Tuning an antibody Fv against an actinomycete pyridoxamine 5'-phosphate oxidase

The surface this antibody covers on pyridoxamine 5'-phosphate oxidase from Actinomycetes spans helices, strands and loops, mixing nonpolar side chains with charges of both signs. Nothing here is measured in a lab: the structures and the effect of every change are computer predictions.

Target sequence: MDLDQARDVLRSQHRAVFSAMKSDGTPSMSPVLVALDDNGDVLVSTRATAYKTKQVQRDPRVWLCVLPDSFFGRWIQIAGTATVVPLPEAMDLLVAYYRTISGEHPDWNEYRASMEREQRVVLRIALTGAGPDRTG

Starting design: VH: EVQLVQSGAEVKKPGASVKVSCKASGYSFKYSNMHWVRQAPGQGLEWIGYIRPKDGSTTYRRKFQGRVTMTADTSTSTVYMELSSLRSEDTAVYYCARNLSIEFRLPYWGQGTLVTVSS VL: DVQVTQSPSSLSASVGDRVTITCRSSQSLYNWQEDDALSWYLHKPGKAPQLLIYEAEFRASGVPDRFSGSGSGTDFTLTISSLQPEDFATYYCQQYYSFPWTFGQGTKVEIK

Modelled complex:
């Protein structure tokens, strides 16, 4: 699967399992929501102090299993390299992330305030590989 | 601005059913979940369940399973909760409450609907 | 099911007092988003519940800074630093770690 085919899936599927390297060399795995940005990178919203953030800062290699909405739907696997984008630079990405997944927020000023309050960052993932494409 | 407006108070006999409505405005109806919470006289808050208007999927607390049905009408931005086989202990104020999409907190609540079940 | 238990069930206090309410969960509420999945609500008779604190520590929009939340894992605290006349109400903690969502029994804060 080439990366543009993977990006087509990412435009409509936001549920994923995120994997990064733990300090002991074993993988972590946890659910996340993902959004594809206009540059073809995958965005994950998390806290500056989150374990995911610390893992990526130590070792930027990440993997995603992008899941379908239904149990027997299409899924794909993505490999990528993550960069931590902090505030204030993250703010426009956090807005785009929410808009892509959820549509318009009823109070964008409160959304921006909550991102600052929570010290949110964006994990920006440049895709390095994709596949296999499977169903079931 | 998000507003949740519920239907008016109901008086019912044991064994009957009640259907409470919750109309949402000022927000994208399908990208949020509607929860129902009740408070019986002298009691605390009790979560009943929720509905996802996007696909109509529901999750109910086990004690209400088989007696509660939640539905959504996207054309009117209204969610309904129907509770059947009413008992006197179902007398309560019933609230609808809404989380924002991927946020799992309840900042928006309806005004409440008193349902009284009496002989 | 995850249970949350509040203490005390009621208390009497005067305007200006510092009030502390605790909430204990039957299991850790630290979730996959790396947040503690606990909220605090204020409820007055005849009014809808009002969200005060979410993710154990963050004040909701419009909530005065005299309200603060703390704790992690299984043990959580709501503090009102200087009680005001409008704060006489029943307070509930609520877990949203897993379904069914559950509320504590409530803590009624009454005027002394």
């Amino acid at each position: 699967m080439d990366l543009d085919q993977a990006r087509d899936v990412l435009r409509s599927q936001h549920r994923a399992v995120f994997s990064a390297m733990k300090s002991d060399g074993t993988p972590s795995m946890s659910p996340v929501l993902v959004a594809l940005d206009d540059n073809g990178d995958v965005l994950v919203s998390t806290r500056a102090t989150a374990y995911k953030t610390k893992q990526v800062q130590r070792d930027p290699r990440v993997w995603l299993c992008v899941l379908p909405d239904s149990f027997f739907g299409r899924w794909i696997q993505i490999a990528g390299t993550a960069t931590v984008v902090p505030l204030p630079e993250a703010m426009d990405l956090l807005v785009a992330y929410y808009r892509t997944i959820s549509g318009e927020h009823p109070d964008w000023n409160e959304y921006r305030a909550s991102m600052e309050r929570e010290q949110r960052v964006v994990l920006r993932i440049a895709l390095t590989g994709a596949g296999p494409d499977r169903t079931g | 601005e998000v507003q949740l407006v519920q239907s008016g108070a109901e008086v019912k006999k044991p064994g009957a059913s009640v259907k409470v409505s919750c109309k949402a405005s000022g927000y994208s109806f399908k990208y949020s979940n509607m929860h129902w919470v009740r408070q019986a006289p002298g009691q605390g808050l009790e979560w009943i369940g929720y509905i996802r208007p996007k696909d109509g999927s529901t999750t109910y607390r086990r004690k209400f399973q088989g007696r509660v049905t939640m539905t959504a009408d996207t054309s009117t931005s209204t969610v309904y909760m129907e509770l059947s086989s009413l008992r006197s202990e179902d007398t309560a104020v019933y609230y609808c409450a809404r989380n924002l999409s991927i946020e799992f907190r309840l900042p928006y609540w309806g005004q409440g609907t008193l349902v009284t079940v009496s002989s | 099911d995850v249970q949350v238990t509040q203490s005390p069930s009621s208390l009497s206090a005067s305007v200006g007092d510092r009030v502390t309410i605790t909430c204990r969960s039957s299991q850790s509420l630290y979730n996959w988003q790396e947040d503690d999945a606990l909220s605090w609500y204020l409820h007055k008779p005849g009014k809808a519940p009002q969200l005060l604190i979410y993710e154990a520590e963050f004040r909701a929009s419009g909530v005065p800074d005299r309200f603060s939340g703390s704790g992690s894992g299984t043990d959580f605290t709501l503090t009102i630093s200087s009680l005001q006349p409008e704060d006489f109400a029943t307070y509930y903690c609520q877990q949203y770690y897993s379904f069914p969502w559950t509320f504590g029994q409530g803590t009624k804060v009454e005027i002394k």

Antibody residues are marked heavy or light, and all others belong to the target. Numbering is sequential along each chain, with no antibody scheme. Each round mutates the current lead, the best design so far.

What does heavy R52K/I102L do to the starting design? Heavy Arg52, in CDR-H2, sits near the like-charged Arg15, while heavy Ile102, in CDR-H3, rests against Leu33, Tyr97 and Tyr98. The pair is computed to be favorable and becomes the current lead. Heavy Lys52 has no lasting contact, and heavy Leu102 meets Tyr97, Tyr98 and Ile101. Less repulsion or a better nonpolar fit could each explain the gain.

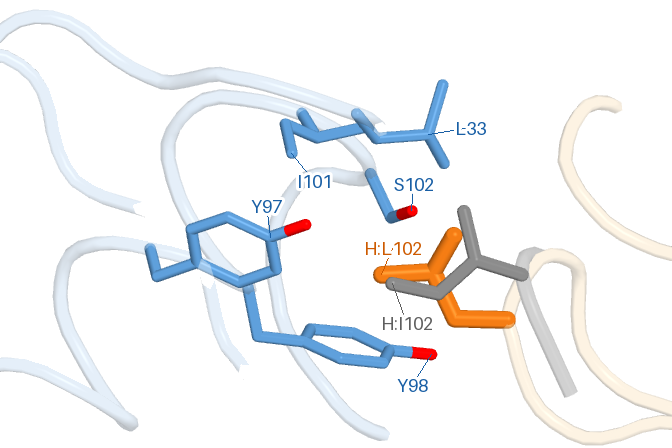
Heavy I102L beside Leu33, Tyr97, Tyr98 and Ile101, with the old side chain gray, the new one orange and target residues blue. Dashes in these pictures mark polar contacts in a single prediction; only those that persist from model to model count as bonds in the text.

How does heavy L102D fare with light E34R? Heavy Leu102 occupies that nonpolar patch. Light Glu34, in CDR-L1, lies against Ala50 and Tyr51, hydrogen-bonds to the backbone of Tyr51 and Lys52, and forms a salt bridge with Lys52. The mutations are predicted to destabilize the complex severely and are dropped. The antibody cannot be placed reliably, so its new contacts are unknown. Both a charge in the nonpolar patch and an arginine facing Lys52 are plausible costs.

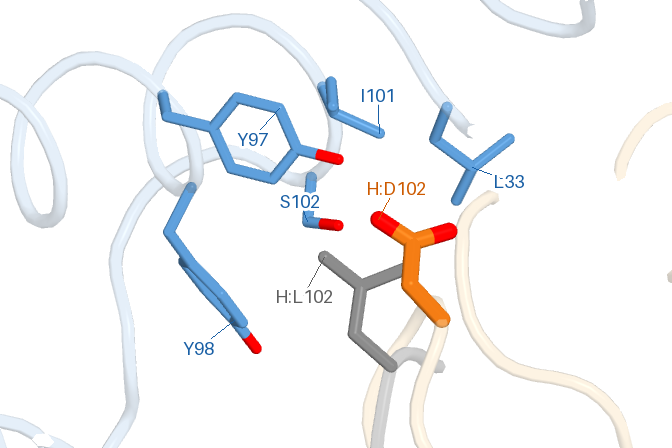
Heavy L102D with Leu33, Tyr97, Tyr98 and Ile101.

What about light E55Q/F58W in CDR-L2? Light Glu55 is near the similarly negative Glu118, and light Phe58 leans on Arg47, Arg117 and Glu118. This variant underperforms badly in silico and is set aside. Light Gln55 grazes Glu118, and light Trp58 keeps only Arg117 and Glu118. Light Asp35 loses its salt bridges to Arg47 and Arg120, and light Trp32 its backbone hydrogen bond to Lys52. The larger ring may push the neighboring loop out of place, though either mutation could be responsible.

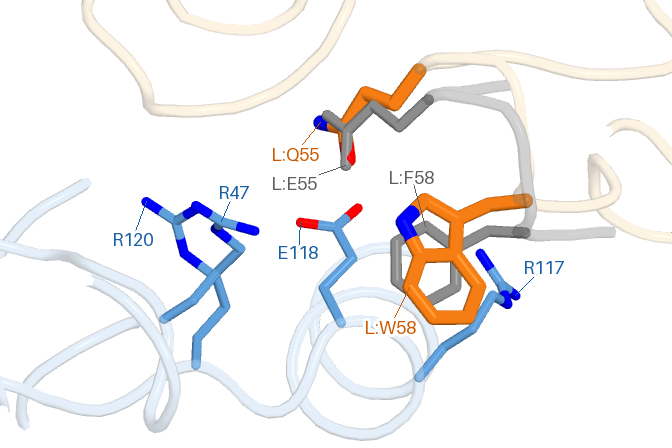
Light E55Q/F58W with Arg47, Arg117, Glu118 and Arg120.

What follows from heavy Y31N/S101P? Both original residues engage Ser102, heavy Tyr31 by packing and heavy Ser101 by a hydrogen bond. The change is predicted to stabilize the complex and is carried forward. Heavy Asn31 only brushes Ser102, while heavy Pro101 rests on it and makes a backbone hydrogen bond to Tyr98. Light Tyr30 gains contact with Tyr51, although heavy Leu100 leaves His105 and heavy Arg105 loses a salt bridge to Glu118. Proline restricts the backbone and may hold CDR-H3 in a suitable shape.

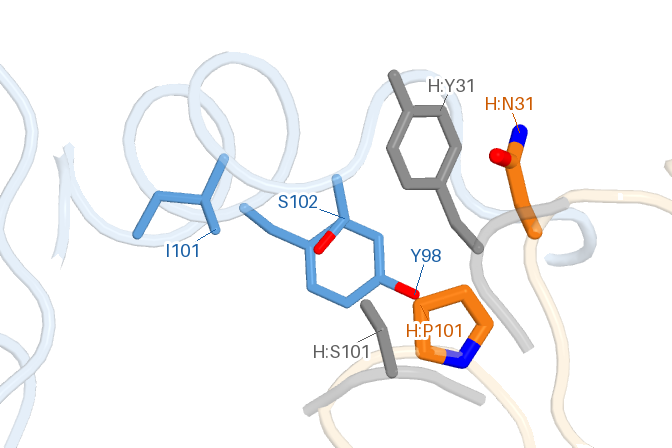
Heavy Y31N/S101P with Tyr98, Ile101 and Ser102.

How do heavy N99S and light Y30F compare with the current lead? Heavy Asn99 has no persistent target contact, and light Tyr30 lies against Tyr51. The pair outperforms it in silico, and both mutations are kept. Heavy Ser99 also stays clear of the target, and light Phe30 still meets Tyr51. Heavy Tyr27 parts from Pro106, and heavy Leu102 from Ile101. These contacts do not explain the improvement.

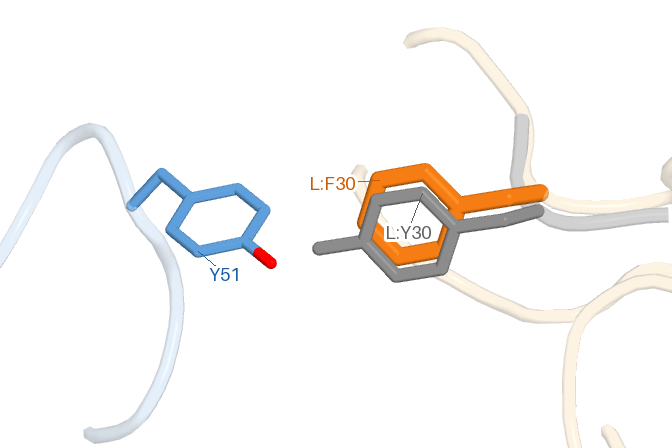
Light Y30F beside Tyr51.

What is the effect of heavy G56L/P101S? Heavy Gly56 makes no regular contact, while heavy Pro101 has its backbone bond to Tyr98. The result is computed to be unfavorable, so the lead stands. Heavy Leu56 finds no partner, and heavy Ser101 only skims Tyr98 and Ser102. Heavy Leu102 trades Leu33 for Ile101, suggesting that the loop settles differently in this variant.

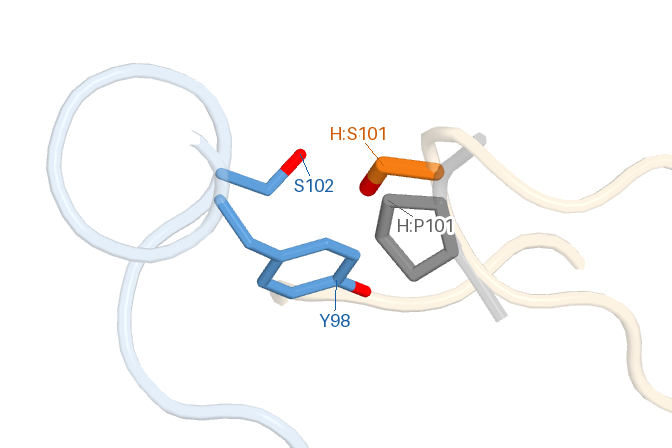
Heavy P101S with Tyr98 and Ser102.

What happens with light Y54R/S61W? Light Tyr54, a framework residue, hydrogen-bonds to Arg117 and Glu118 and lies against the latter. Light Ser61 is just within reach of Glu110 and Arg117. The pair is predicted to destabilize the complex strongly and is discarded. Light Arg54 bonds to Ser114 and forms a salt bridge with Glu118, and light Trp61 covers Glu110 and Ala113. However, light Phe30 leaves Tyr51, and light Glu55 loses a salt bridge to Arg120. The new contacts may come at the expense of the light chain's overall fit.

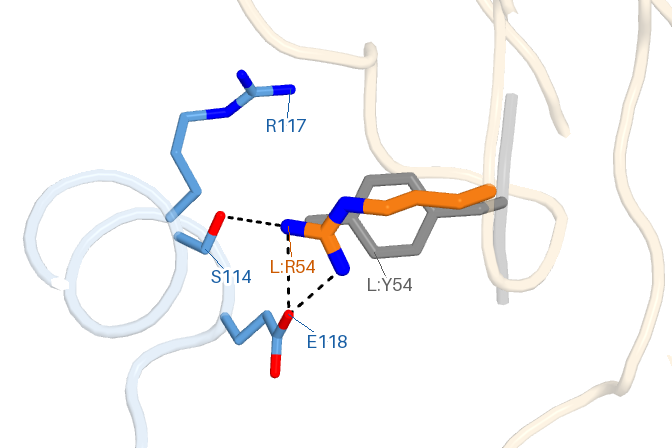
Light Y54R with Ser114, Arg117 and Glu118.

Where do heavy M34I and light F99T take the design? Neither heavy Met34, in CDR-H1, nor light Phe99, in CDR-L3, touches the target consistently. The variant performs about the same in silico, and the lead is unchanged. The replacements do not engage the target either, which probably explains why they are tolerated.

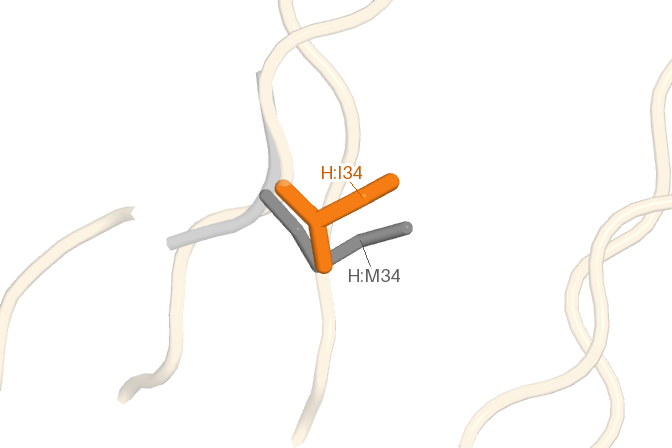
Heavy M34I, with no target residue close enough to draw.

And heavy P53L/F104P? Heavy Pro53, in CDR-H2, and heavy Phe104, in CDR-H3, both lack stable target contacts. This round is computed to be neutral and is not adopted. Neither new residue picks up a partner. Heavy Pro101 loses its bond to Tyr98, and heavy Leu102 shifts from Leu33 to Ile101, so those particular contacts appear dispensable.

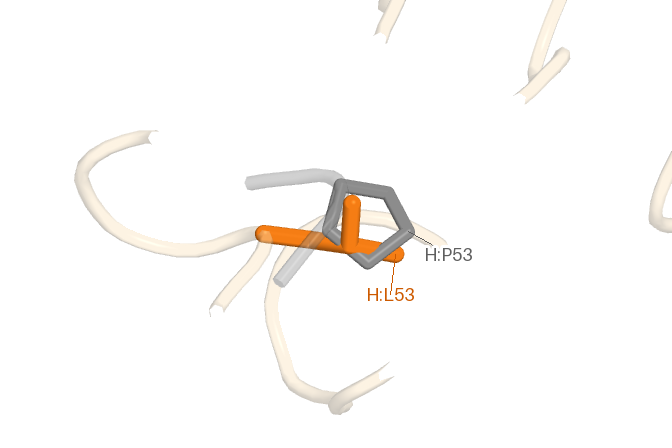
Heavy P53L, with no target residue near enough to show.

How does light E55Y/R59S turn out? Light Glu55 pairs with Arg120 but also sits near Glu118, and light Arg59 bonds through its backbone to Arg117. Predicted stability is essentially unchanged, and the lead stays. Light Tyr55 makes only glancing contact with Glu118 and Arg120, as does light Ser59 with Arg117. Removing attraction and repulsion together may roughly cancel out.

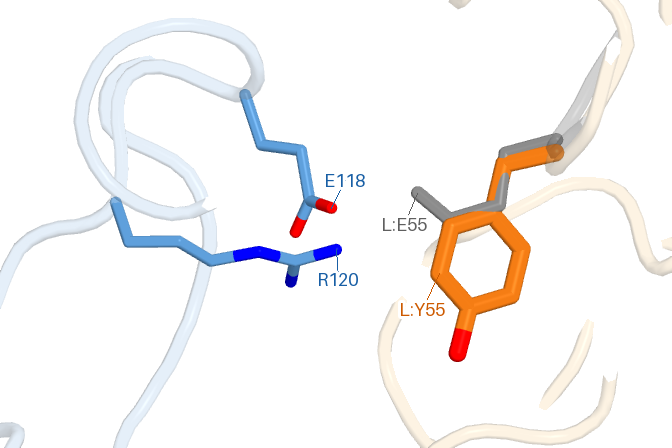
Light E55Y with Glu118 and Arg120.

What comes of heavy R98Q with light E34I? Heavy Arg98 grazes Pro106, while light Glu34 has its packing, hydrogen bonds and salt bridge along Ala50, Tyr51 and Lys52. The combination is computed to be highly unfavorable and is dropped. Heavy Gln98 has no lasting contact, light Ile34 merely brushes Arg120, and light Phe30 comes off Tyr51. The likeliest cause is that an isoleucine side chain can neither accept backbone hydrogen bonds nor pair with lysine. The arginine tried earlier shares both limitations.

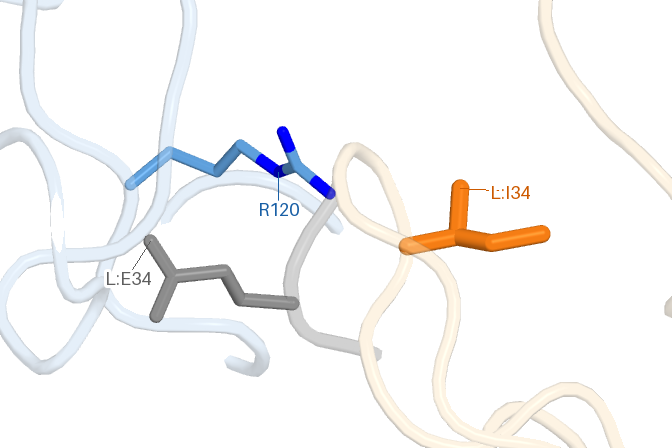
Light E34I near Arg120, with the old binder laid onto the new pose.

What does heavy N31Y/P101S do? In the current lead, heavy Asn31 hydrogen-bonds to the backbone of Glu104, and heavy Pro101 bonds to Tyr98. Restoring the starting residues underperforms in silico, so the lead is retained. Heavy Tyr31 returns to Ser102, and heavy Ser101 scarcely reaches Tyr98 and Ser102. Heavy Leu102 adds contact with Tyr97 and Ile101, apparently without compensating. This supports the earlier gain from the pair but does not separate its members.

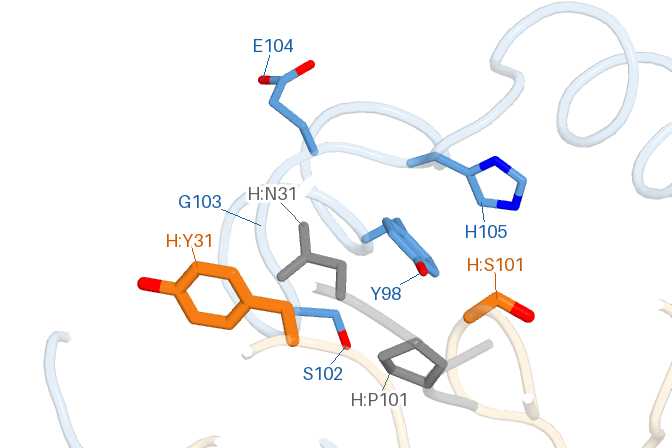
Heavy N31Y/P101S with Tyr98, Ser102, Gly103, Glu104 and His105.

How about heavy P101S/L102M? Heavy Pro101 bonds to Tyr98, and heavy Leu102 nestles against Leu33 and Tyr98. These mutations are predicted to destabilize the complex and are not kept. Heavy Ser101 hydrogen-bonds to Ser102, and heavy Met102 spreads over Leu33, Tyr97, Tyr98, Ile101 and Ser102. Broader contact may not repay the added flexibility. Heavy P101S has now lost ground with three different partners, which points to the proline without isolating it.

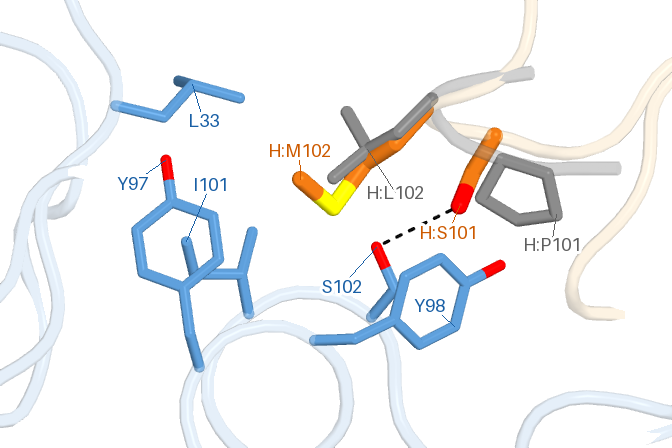
Heavy P101S/L102M with Leu33, Tyr97, Tyr98, Ile101 and Ser102.

What results from light F30D/F58M? Light Phe30 rests on Tyr51, and light Phe58 on Arg47, Arg117 and Glu118. In silico, the variant underperforms by a wide margin and is set aside. No dependable arrangement of the complex emerges, so contacts cannot be assigned. Flat rings pack well against tyrosine and arginine, and losing either or both may unseat the light chain.

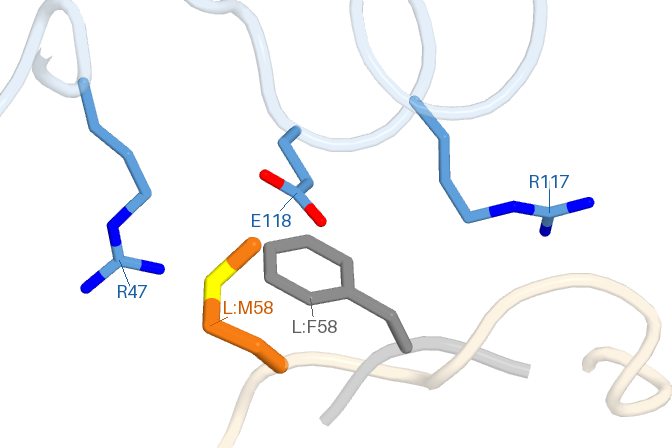
Light F58M with Arg47, Arg117 and Glu118.

How does the complex respond to light W32L/E57D? Light Trp32 covers Pro31, Val32 and Leu33 and makes a backbone hydrogen bond to Lys52. Light Glu57 forms a salt bridge with Arg47. The pair is computed to be strongly unfavorable and is discarded. Light Leu32 reaches only Pro31, light Asp57 has no steady partner, and light Phe30 loses Tyr51, though light Gln33 gains a bond to the backbone of Pro31. The smaller side chains probably cannot span the same surface.

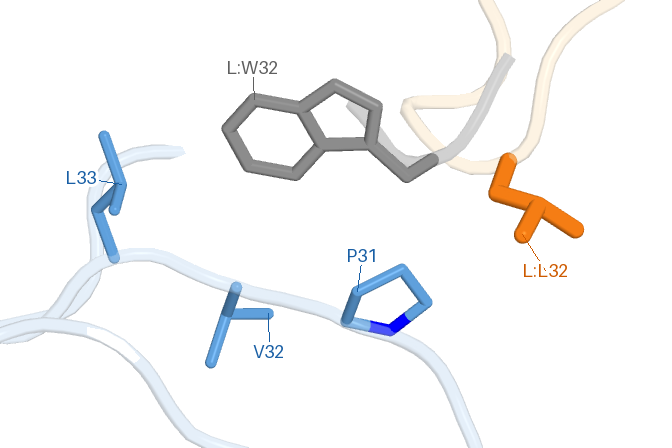
Light W32L with Pro31, Val32 and Leu33.

What if light E57D comes with heavy S28I? Light Glu57 pairs with Arg47, and heavy Ser28 makes faint contact with Pro106. This round is predicted to destabilize the complex, leaving the lead in place. Heavy Ile28 and heavy Tyr27 settle against Pro106, and light Asp57 keeps the salt bridge, but light Phe58 loses Arg117. The shorter acid may reach Arg47 only by shifting its loop. The larger loss in the previous round hints that light Trp32 matters in its own right.

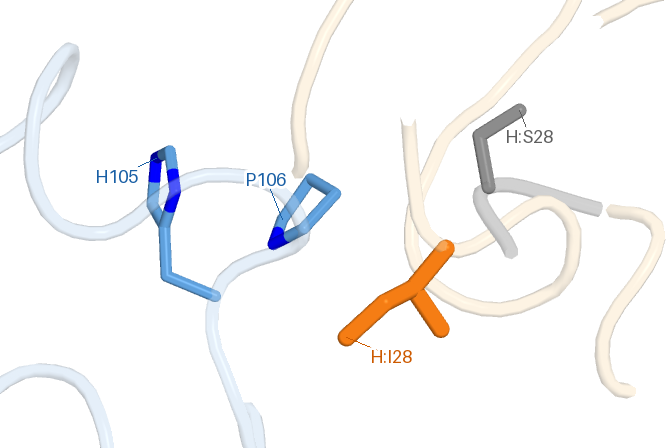
Heavy S28I with His105 and Pro106.

The best design overall is the one from the fifth round, carrying heavy Y31N/R52K/N99S/S101P/I102L and light Y30F. It far outperforms the starting design in silico, and its interface is predicted with confidence.

Final design: VH: EVQLVQSGAEVKKPGASVKVSCKASGYSFKNSNMHWVRQAPGQGLEWIGYIKPKDGSTTYRRKFQGRVTMTADTSTSTVYMELSSLRSEDTAVYYCARSLPLEFRLPYWGQGTLVTVSS VL: DVQVTQSPSSLSASVGDRVTITCRSSQSLFNWQEDDALSWYLHKPGKAPQLLIYEAEFRASGVPDRFSGSGSGTDFTLTISSLQPEDFATYYCQQYYSFPWTFGQGTKVEIK

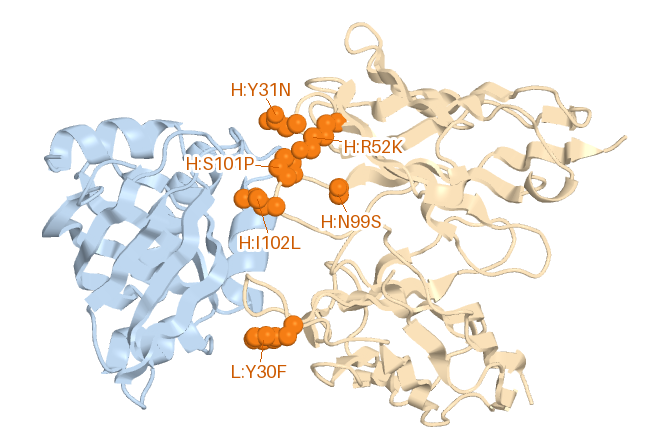
The whole final complex, with the target pale blue, the binder pale orange and side chains that differ from the start as orange spheres.

What does this target want from a binder? Because mutations come in pairs, each position's role is an inference. On the light chain, the predictions favor acids facing the target's basic residues: light Glu34 at Lys52 and the adjoining backbone, light Asp35 at Arg47 and Arg120, and light Glu57, with its full reach, at Arg47. They also favor aromatic rings around those charges, with light Phe30 on Tyr51, light Trp32 across Pro31 to Leu33, and light Tyr54 and light Phe58 at Arg117 and Glu118.

On the heavy chain, the predictions favor a constrained, nonpolar stretch of CDR-H3, with heavy Leu100 on His105 and Pro106, heavy Pro101 beside Tyr98, and heavy Leu102 against Leu33 and Tyr98. Polar heavy Asn31 and heavy Glu103 add hydrogen bonds to Glu104 and His105, respectively. Heavy positions 34, 53 and 104 and light positions 55, 59 and 99 tolerate at least one substitution, without benefit. The predictions argue against putting charge in the nonpolar patch, replacing light Glu34 or heavy Pro101, and substantially reshaping the light chain's contacting rings, even where a replacement makes new contacts of its own.